A binder for this site on the endonuclease/exonuclease/phosphatase of Fimicolochytrium jonesii faces a problem of mixed chemistry. The surface is built mostly from loops, and it presents positively charged arginines, acidic side chains and exposed hydrophobic groups. A partner has to cover the greasy parts while compensating any charged or polar group that it strips of water.

The target sequence: MEPQPTILKLLSWNINAAVEHRAERIAALCDIALQLDPDILCFQEVLSATHDHIQRYLAGDGYNDSGYERGRGLHTVVYVRKHIGADFQTTPLPGRMGRTCIIARCRGVGLTIASCHLESFRHNFERRVEQTRQIDAALQSEQRAVVCGDMNFILPEEAFPPPWRDVGPTEYTYDSLLNTSIRDGFRSRLDRLYVKGVGECDSRLVGSEPVDGMFVSDHFGIYAEIALGATDESIMGRAQ

The starting design, a helical minibinder of 78 residues: SERDEALRELARLIKQVDSFGDFFLELEAHRSRRARVRQIIDDSAALYDAIESLFDELGGAKVAKMSDDELLAIFRAA

Predicted starting complex, target first:
Amino acid sequence: MEPQPTILKLLSWNINAAVEHRAERIAALCDIALQLDPDILCFQEVLSATHDHIQRYLAGDGYNDSGYERGRGLHTVVYVRKHIGADFQTTPLPGRMGRTCIIARCRGVGLTIASCHLESFRHNFERRVEQTRQIDAALQSEQRAVVCGDMNFILPEEAFPPPWRDVGPTEYTYDSLLNTSIRDGFRSRLDRLYVKGVGECDSRLVGSEPVDGMFVSDHFGIYAEIALGATDESIMGRAQ
Amino acid sequence: SERDEALRELARLIKQVDSFGDFFLELEAHRSRRARVRQIIDDSAALYDAIESLFDELGGAKVAKMSDDELLAIFRAA
């Protein structure tokens, strides 16, 4: 029986639904992911064949996942170690692309994780504002929570509002200069990690170097170690 | 022109999918191949809205029966 962590290891990654080299990319991506020994995986741009592949790859590593509804196209899927235990909820987001927020209430660590893939395209800024507001509202009562994923945030004002803290890497997560699989000339912090009610967070990019000459996604992933904050015992111990 | 070539590709593509959702899935699944189409849509909210409206008002079956020239005229007007 594995003990519950005091530092949560979380990986968020838009895994690129594109078909080019997809089987090889997803295998390499899953290798990177498993080497990090994460408690939680939050993948965006998951398709049915990709989900089947990831499930086979993660078999024996003790994850439950939020599932995939066949026939609905792109999914956000959250994978949580079984010893943590999670109740999953799918929340539809407003918009035209069928985007959802997956909420995982992780019982073993008293933490709620939301993973999302917000509306694509520059001109859909107002749709992303409304999607952000709805996620924030859905988590209003949660004392300890994380929101992560591909936010498609491009404009400076695009962010989650207080009390959310932006603890993701400050580097571009989509970067046509560093990621040679991208040819559109854009560089942006599309992928974000926000927290509330937790302690210190360390985060970094992953997948920013090629594997056998291949980038595993057009996005870099965000790996984070999140201190789960004080329990009542922890708070009392510090005061002593 | 490069834009005209991308609009012609767009016209052919939307006749190959059943819905706006499937159209968007094609753009995501084939980013390299569809980069020109994605770019002209990203540059123009009016074009995006025209594509959405076409599927919303007519449905995929009717869109599939339109000629490339009819669709191109709609997209150029957007």
């Amino acid at each position: 029986m594995e003990p519950q962590p005091t530092i949560l290891k979380l990986l968020s990654w838009n895994i690129n639904a594109a078909v080019e080299h997809r089987a090889e990319r997803i295998a390499a991506l899953c290798d990177i992911a498993l080497q990090l020994d994460p408690d939680i995986l939050c993948f965006q741009e998951v398709l049915s064949a990709t989900h089947d592949h990831i499930q086979r790859y993660l078999a024996g590593d003790g994850y439950n996942d939020s599932g995939y509804e066949r026939g609905r196209g792109l999914h956000t899927v959250v994978y949580v170690r079984k010893h943590i235990g999670a109740d999953f909820q799918t929340t539809p987001l407003p918009g035209r692309m069928g985007r959802t927020c997956i909420i995982a209430r992780c019982r073993g660590v008293g933490l709620t994780i939301a993973s999302c893939h917000l509306e694509s395209f520059r001109h859909n800024f107002e749709r992303r504002v409304e999607q952000t507001r709805q996620i924030d509202a859905a988590l209003q009562s949660e004392q300890r929570a994380v929101v992560c994923g591909d936010m498609n945030f491009i404009l400076p004002e695009e962010a989650f509002p207080p009390p959310w803290r932006d603890v993701g890497p400050t580097e571009y997560t989509y970067d046509s200069l560093l990621n040679t699989s991208i040819r559109d000339g854009f560089r942006s912090r599309l992928d974000r990690l926000y927290v509330k009610g937790v302690g210190e967070c360390d985060s970094r990019l992953v997948g920013s170097e090629p594997v056998d000459g291949m980038f595993v996604s057009d996005h870099f992933g965000i790996y984070a170690e999140i201190a789960l904050g004080a329990t009542d015992e922890s708070i009392m111990g510090r005061a002593q | 022109s490069e834009r005209d070539e991308a609009l012609r590709e767009l016209a052919r593509l939307i006749k190959q999918v059943d819905s706006f959702g499937d159209f968007f899935l094609e753009l995501e699944a084939h980013r390299s191949r569809r980069a020109r189409v994605r770019q002209i849509i990203d540059d123009s909210a009016a074009l995006y809205d025209a594509i959405e409206s076409l599927f919303d008002e007519l449905g995929g079956a009717k869109v599939a029966k339109m000629s490339d020239d009819e669709l191109l005229a709609i997209f150029r007007a957007a």

Nothing here has been measured in the laboratory; every structure and every effect on binding is a computed prediction. Each variant makes one replacement in the binder and is compared with its parent, the best design up to that point.

## Variant 1: E52K

Q: Is E52K predicted to be favourable or unfavourable for binding?

A: Unfavourable. In the parent, the binder's Glu52, in helix 4, lies against target Arg96 and forms salt bridges with target Arg96 and Arg127. With lysine there, the binder has no reliably predicted position on the target, so no new contacts can be described. The likely cause is charge reversal, which turns attraction to the arginines into repulsion. The parent keeps Glu52.

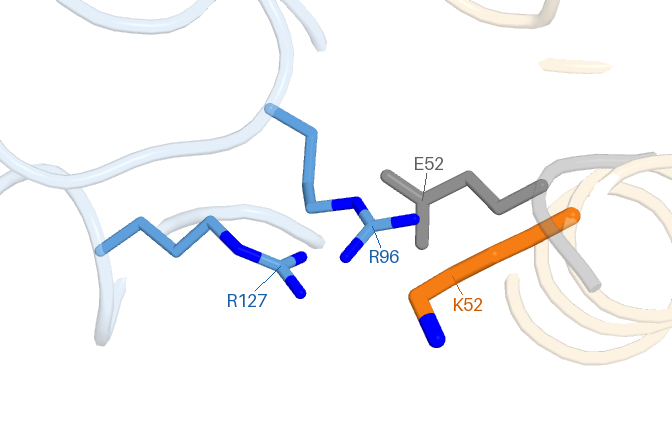
E52K beside target Arg96 and Arg127, with the old side chain in gray, the new one in orange and the target's residues in blue. Here and below, any dashes link polar atoms that lie close in one sampled model; a bond that most other predictions lack is treated as absent in the text.

## Variant 2: Y48E

Q: Suppose someone swaps in Y48E. Would that be an upgrade for predicted binding?

A: No, a large downgrade. The binder's Tyr48, also in helix 4, rests against target Met97, Phe121 and His123 and hydrogen-bonds to target Arg127. The glutamate variant yields no trustworthy arrangement of the complex. An acid might seem suited to a nearby arginine, but it probably cannot make up for the broad ring that covers those neighbouring side chains. Tyr48 stays.

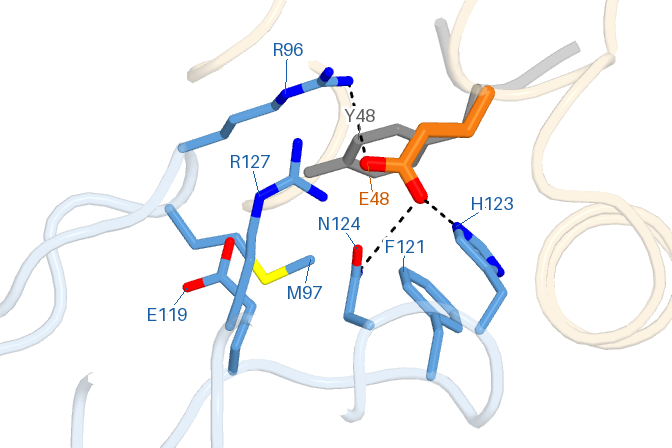
Y48E among target residues including Met97, Phe121, His123 and Arg127.

## Variant 3: E52R

Q: With E52R, is the binder expected to become less sticky toward the target?

A: Yes, far less sticky in the prediction. The replacement removes the carboxylate that pairs binder Glu52 with target Arg96 and Arg127, and the variant cannot be placed on the target with any certainty. As with lysine, a positive charge facing positive charges is the probable trouble. The contacts do not show why arginine costs more. The parent is unchanged.

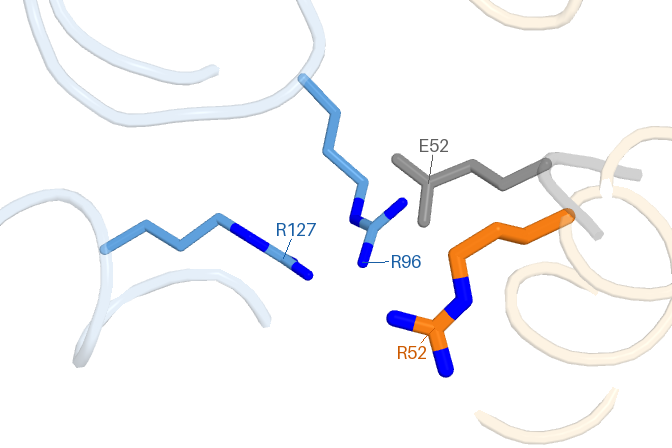
E52R with target Arg96 and Arg127.

## Variant 4: Y48W

Q: Is Y48W a predicted upgrade over the parent for binding?

A: No, it is a large downgrade. Tryptophan keeps an aromatic surface at binder position 48, yet no dependable binding geometry emerges. Its larger ring may not fit where tyrosine meets target Met97, Phe121 and His123, and it has no hydroxyl to offer target Arg127. Aromatic character alone appears insufficient, and tyrosine is retained.

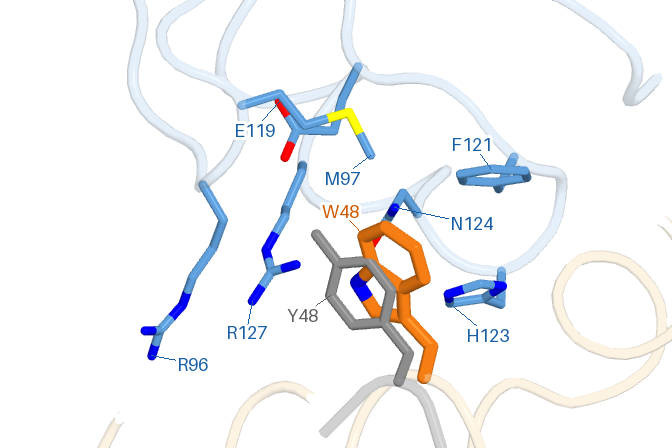
Y48W near target Met97, Phe121, His123, Asn124 and Arg127.

## Variant 5: D42L

Q: Does D42L come out as favourable or unfavourable for computed binding?

A: Strongly unfavourable. The binder's Asp42, in helix 3, touches target Phe121 and hydrogen-bonds to the backbone of target Arg122. With leucine, how the proteins meet is left uncertain. A greasy side chain might look like a good neighbour for phenylalanine, but it cannot accept a hydrogen bond, which suggests that the polar link matters here. The replacement is discarded.

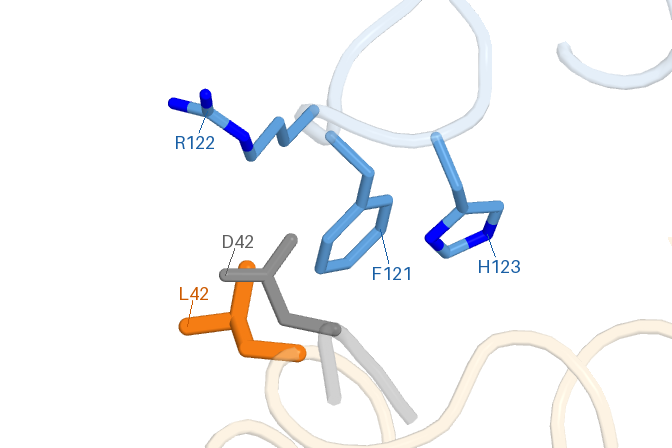
D42L beside target Phe121, Arg122 and His123.

## Variant 6: H30Y

Q: Suppose H30Y is introduced. Would modelled binding get an upgrade?

A: No, a downgrade. His30 sits in the binder's loop after helix 2 and leans on target Val19. The tyrosine variant has no well-defined placement on the target. Its longer side chain may be awkward in this loop, though the contacts do not establish a cause. The binder keeps His30.

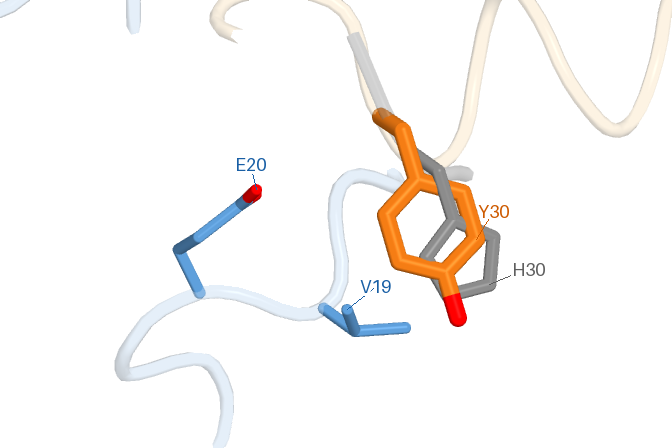
H30Y with target Val19 and Glu20.

## Variant 7: F24D

Q: Does the prediction make the F24D variant less sticky toward the target?

A: Yes, much less sticky. The binder's Phe24, in helix 2, nestles against target Met97 and Phe121, the hydrophobic patch that binder Tyr48 also reaches. No convincing complex is predicted with aspartate. It presumably removes nonpolar contact while putting a charge where shedding water is costly. Phe24 remains in the parent.

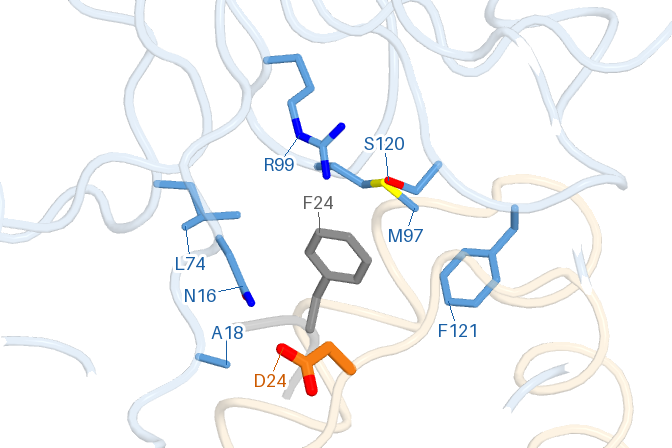
F24D, laid onto the parent's pose, with target residues including Leu74, Met97 and Phe121.

## Variant 8: R31K

Q: For predicted binding, is R31K an upgrade over the parent?

A: Yes, it is an upgrade. Arg31, in the binder's loop, forms salt bridges with target Glu45 and Asp218. Lysine preserves these, adds a hydrogen bond to target Asn16 and settles against target Ala18. Its compact charged tip plausibly fits this acidic spot better than arginine's wide, flat group. R31K is carried forward into the new parent.

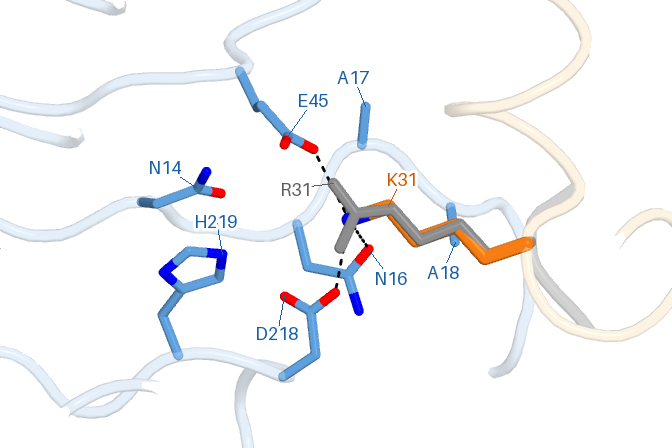
R31K among target residues including Asn16, Ala18, Glu45 and Asp218.

## Variant 9: G21E

Q: Is the expected effect of G21E on binding favourable or unfavourable?

A: Favourable. The binder's Gly21, in helix 2, only grazes target Arg96, whereas glutamate makes contact with target Met97 and Gly98. The gain may come from that added surface, and from replacing a flexible glycine with a better helix former. Although target arginines are nearby, no new salt bridge appears. G21E joins R31K in the parent.

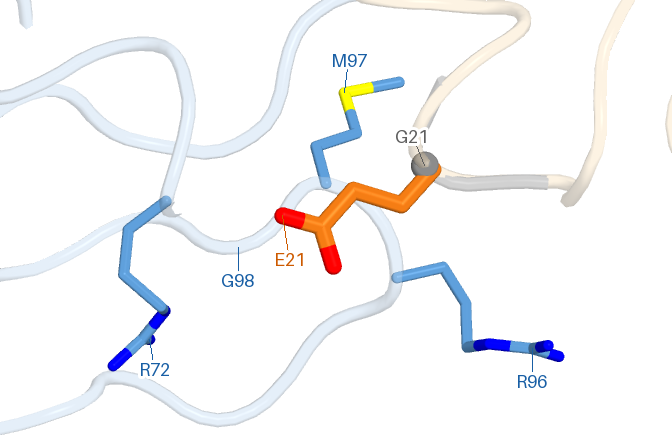
G21E with target Arg72, Arg96, Met97 and Gly98.

## Variant 10: D42E

Q: Suppose the binder receives D42E. Would that upgrade its predicted binding?

A: Yes, an upgrade. Like the aspartate before it, binder Glu42 touches target Phe121 and hydrogen-bonds to the backbone of target Arg122, so the contacts alone do not explain the gain. Glutamate keeps the carboxylate that leucine lacks, and its extra methylene may allow a more relaxed geometry. The parent now carries R31K, G21E and D42E.

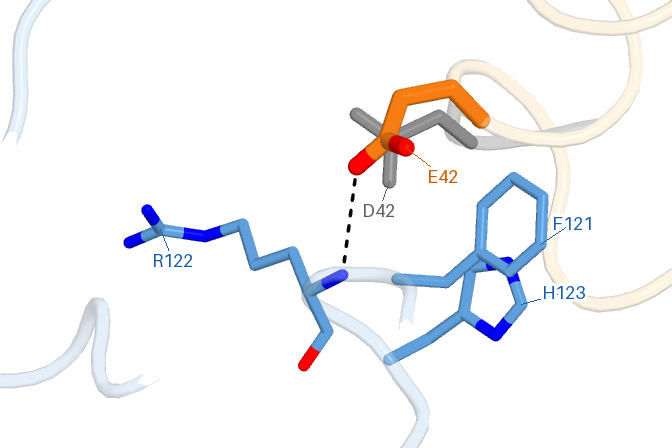
D42E next to target Phe121, Arg122 and His123.

## Variant 11: A35Q

Q: With A35Q, does the modelled binder become less sticky toward the target?

A: No, it is about equally sticky. Ala35, in the binder's helix 3, makes no consistent contact with the target, and glutamine merely brushes target Asp184. A polar side chain at the rim probably stays mostly in water and contributes little. The parent keeps alanine.

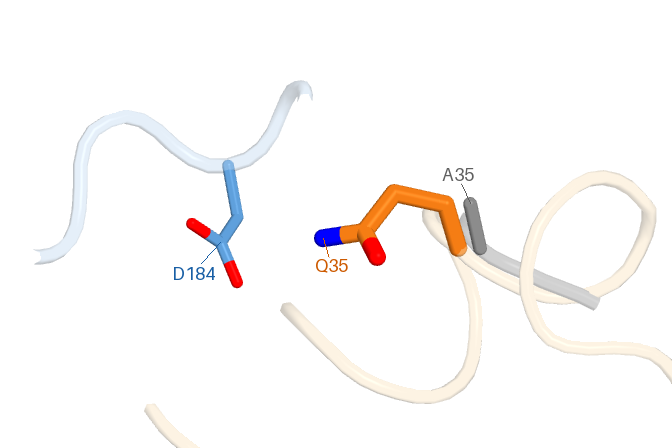
A35Q with target Asp184.

## Variant 12: S32L

Q: Is S32L an upgrade over the parent in computed binding?

A: No, it is a sideways move. Ser32, in the binder's loop, lies against target Glu20, and leucine does the same. Extra hydrophobic bulk seems to gain little beside a charged partner. The replacement is not carried forward.

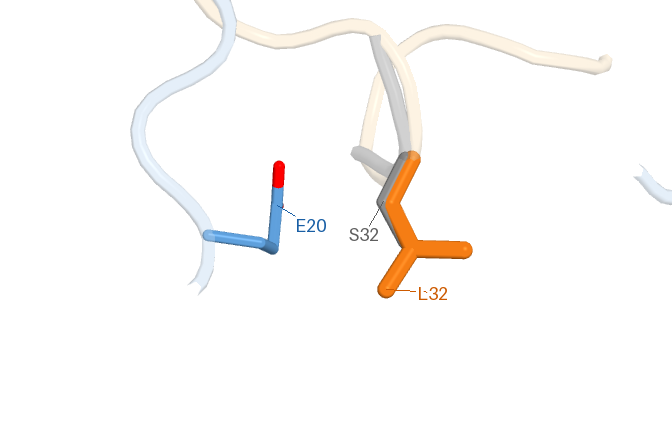
S32L beside target Glu20.

## Variant 13: E52P

Q: Is E52P favourable or unfavourable for predicted binding?

A: Unfavourable. Proline still touches target Arg96 but loses the glutamate's salt bridges to target Arg96 and Arg127. Elsewhere, binder Tyr48 gains contact with target Phe121, while the binder loses the backbone hydrogen bond from Glu28 to target Ala18, the contact from Ser32 to target Glu20, and the hydrogen bond from Glu42 to target Arg122.

Loss of the negative charge is a likely cause, shared with the lysine and arginine variants. Proline may also distort helix 4, which could account for the distant changes. Glu52 is retained.

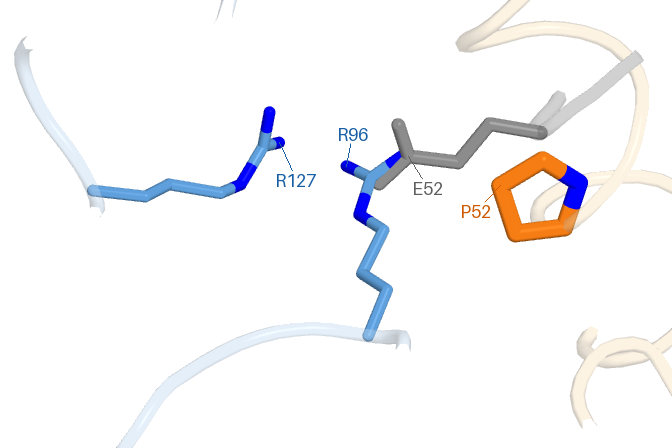
E52P near target Arg96 and Arg127.

## Variant 14: Y48G

Q: Suppose Y48G is swapped in. Would that be an upgrade for expected binding?

A: No, a large downgrade. In the current parent, binder Tyr48 lies against target Met97 and His123 and hydrogen-bonds to target Asn124 and Arg127. Glycine makes no lasting contact. Binder Glu28 also loses its backbone hydrogen bond to target Ala18, and binder Ser32 its contact with target Glu20. Together with the glutamate and tryptophan variants, this suggests a need for both tyrosine's shape and its polar tip. The parent stands.

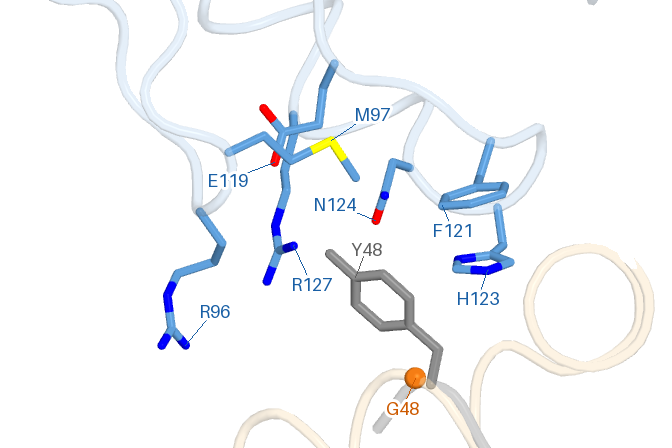
Y48G with target residues including Met97, His123, Asn124 and Arg127.

## Variant 15: L27W

Q: Is the binder predicted to become less sticky toward the target with L27W?

A: Yes, far less sticky. Leu27, in the binder's helix 2, scarcely reaches target Phe121. Tryptophan makes fuller contact with that ring, binder Tyr48 gains contact with it too, and binder Ser32 trades its packing against target Glu20 for a hydrogen bond. However, binder Arg38 loses contact with target Phe121, and binder Lys31 with target Ala18. The bulky ring seems to win its place by disturbing neighbours that already fit. Leu27 stays.

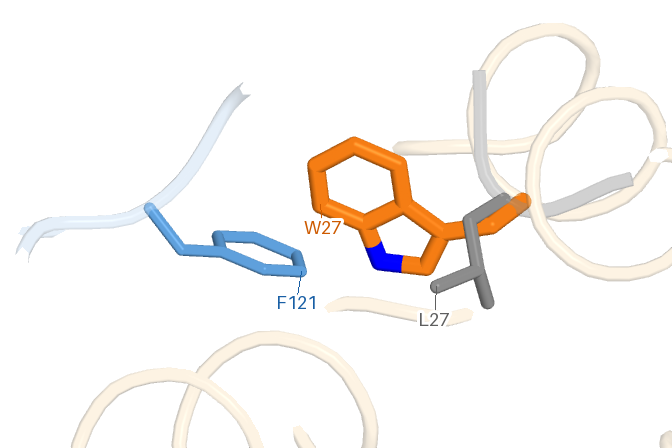
L27W with target Phe121.

## Variant 16: K31R

Q: Is K31R an upgrade over the parent for modelled binding?

A: No, it is a large downgrade. Binder Lys31 hydrogen-bonds to target Asn16, lies against target Asn16 and Ala18, and forms salt bridges with target Glu45 and Asp218. Of these partners, the restored arginine keeps only Asp218, instead adding a salt bridge to target Asp184 and a hydrogen bond to target Tyr174.

Arginine does reach target Glu45 in the starting design, so the consistent difference is lysine's contact with target Asn16 and Ala18. That fit probably matters beyond charge alone, and Lys31 is kept.

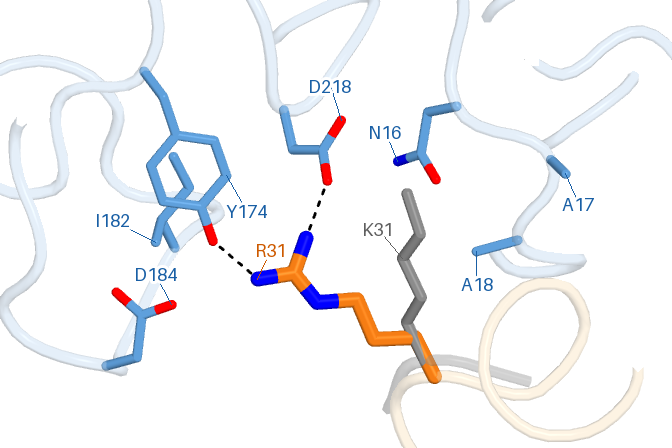
K31R among target residues including Asn16, Ala18, Tyr174, Asp184 and Asp218.

## The resulting design

The best design overall combines G21E, R31K and D42E, and its predicted binding is far better than that of the starting design. Its interface is modelled with confidence.

Its sequence: SERDEALRELARLIKQVDSFEDFFLELEAHKSRRARVRQIIEDSAALYDAIESLFDELGGAKVAKMSDDELLAIFRAA

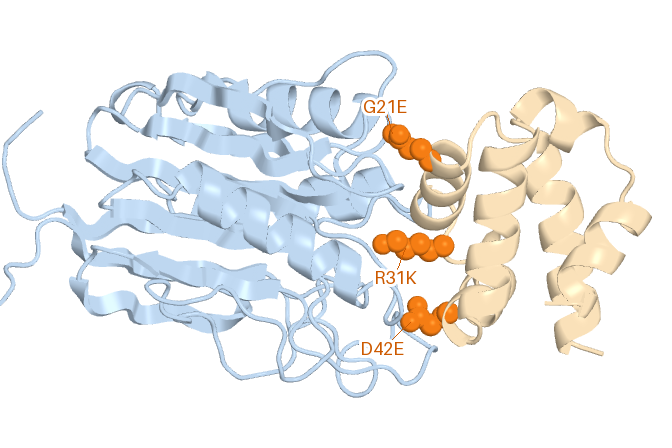
The whole final complex, with the target in pale blue, the binder in pale orange and the side chains changed by G21E, R31K and D42E as orange spheres.

## What this target wants from a binder

The predictions favour aromatic cover for the patch around target Met97, Phe121 and His123. Binder Phe24 supplies a nonpolar ring, and binder Tyr48 supplies a ring along with hydrogen bonds to target Asn124 and Arg127. At the borders of this patch, glutamate is preferred to glycine at binder position 21, where it reaches target Met97 and Gly98, and to aspartate or leucine at position 42, where it bonds to the backbone of target Arg122.

They also favour matched charges of the appropriate shape: glutamate at binder position 52, facing target Arg96 and Arg127, and lysine at binder position 31, facing target Glu45 and Asp218. Histidine is preferred to tyrosine at binder position 30. Other modelled contacts, such as those of binder Phe20 and Asp56 with target Arg96, are untested by replacement, while the changes tried at binder positions 32 and 35 make little difference.

The predictions argue against positive charge or proline at binder position 52, an acid in place of the rings at 24 and 48, glycine at 48, and tryptophan at 27 or 48. On this surface, modest adjustments of reach and shape that preserve existing interactions are predicted to serve binding better than added hydrophobic bulk.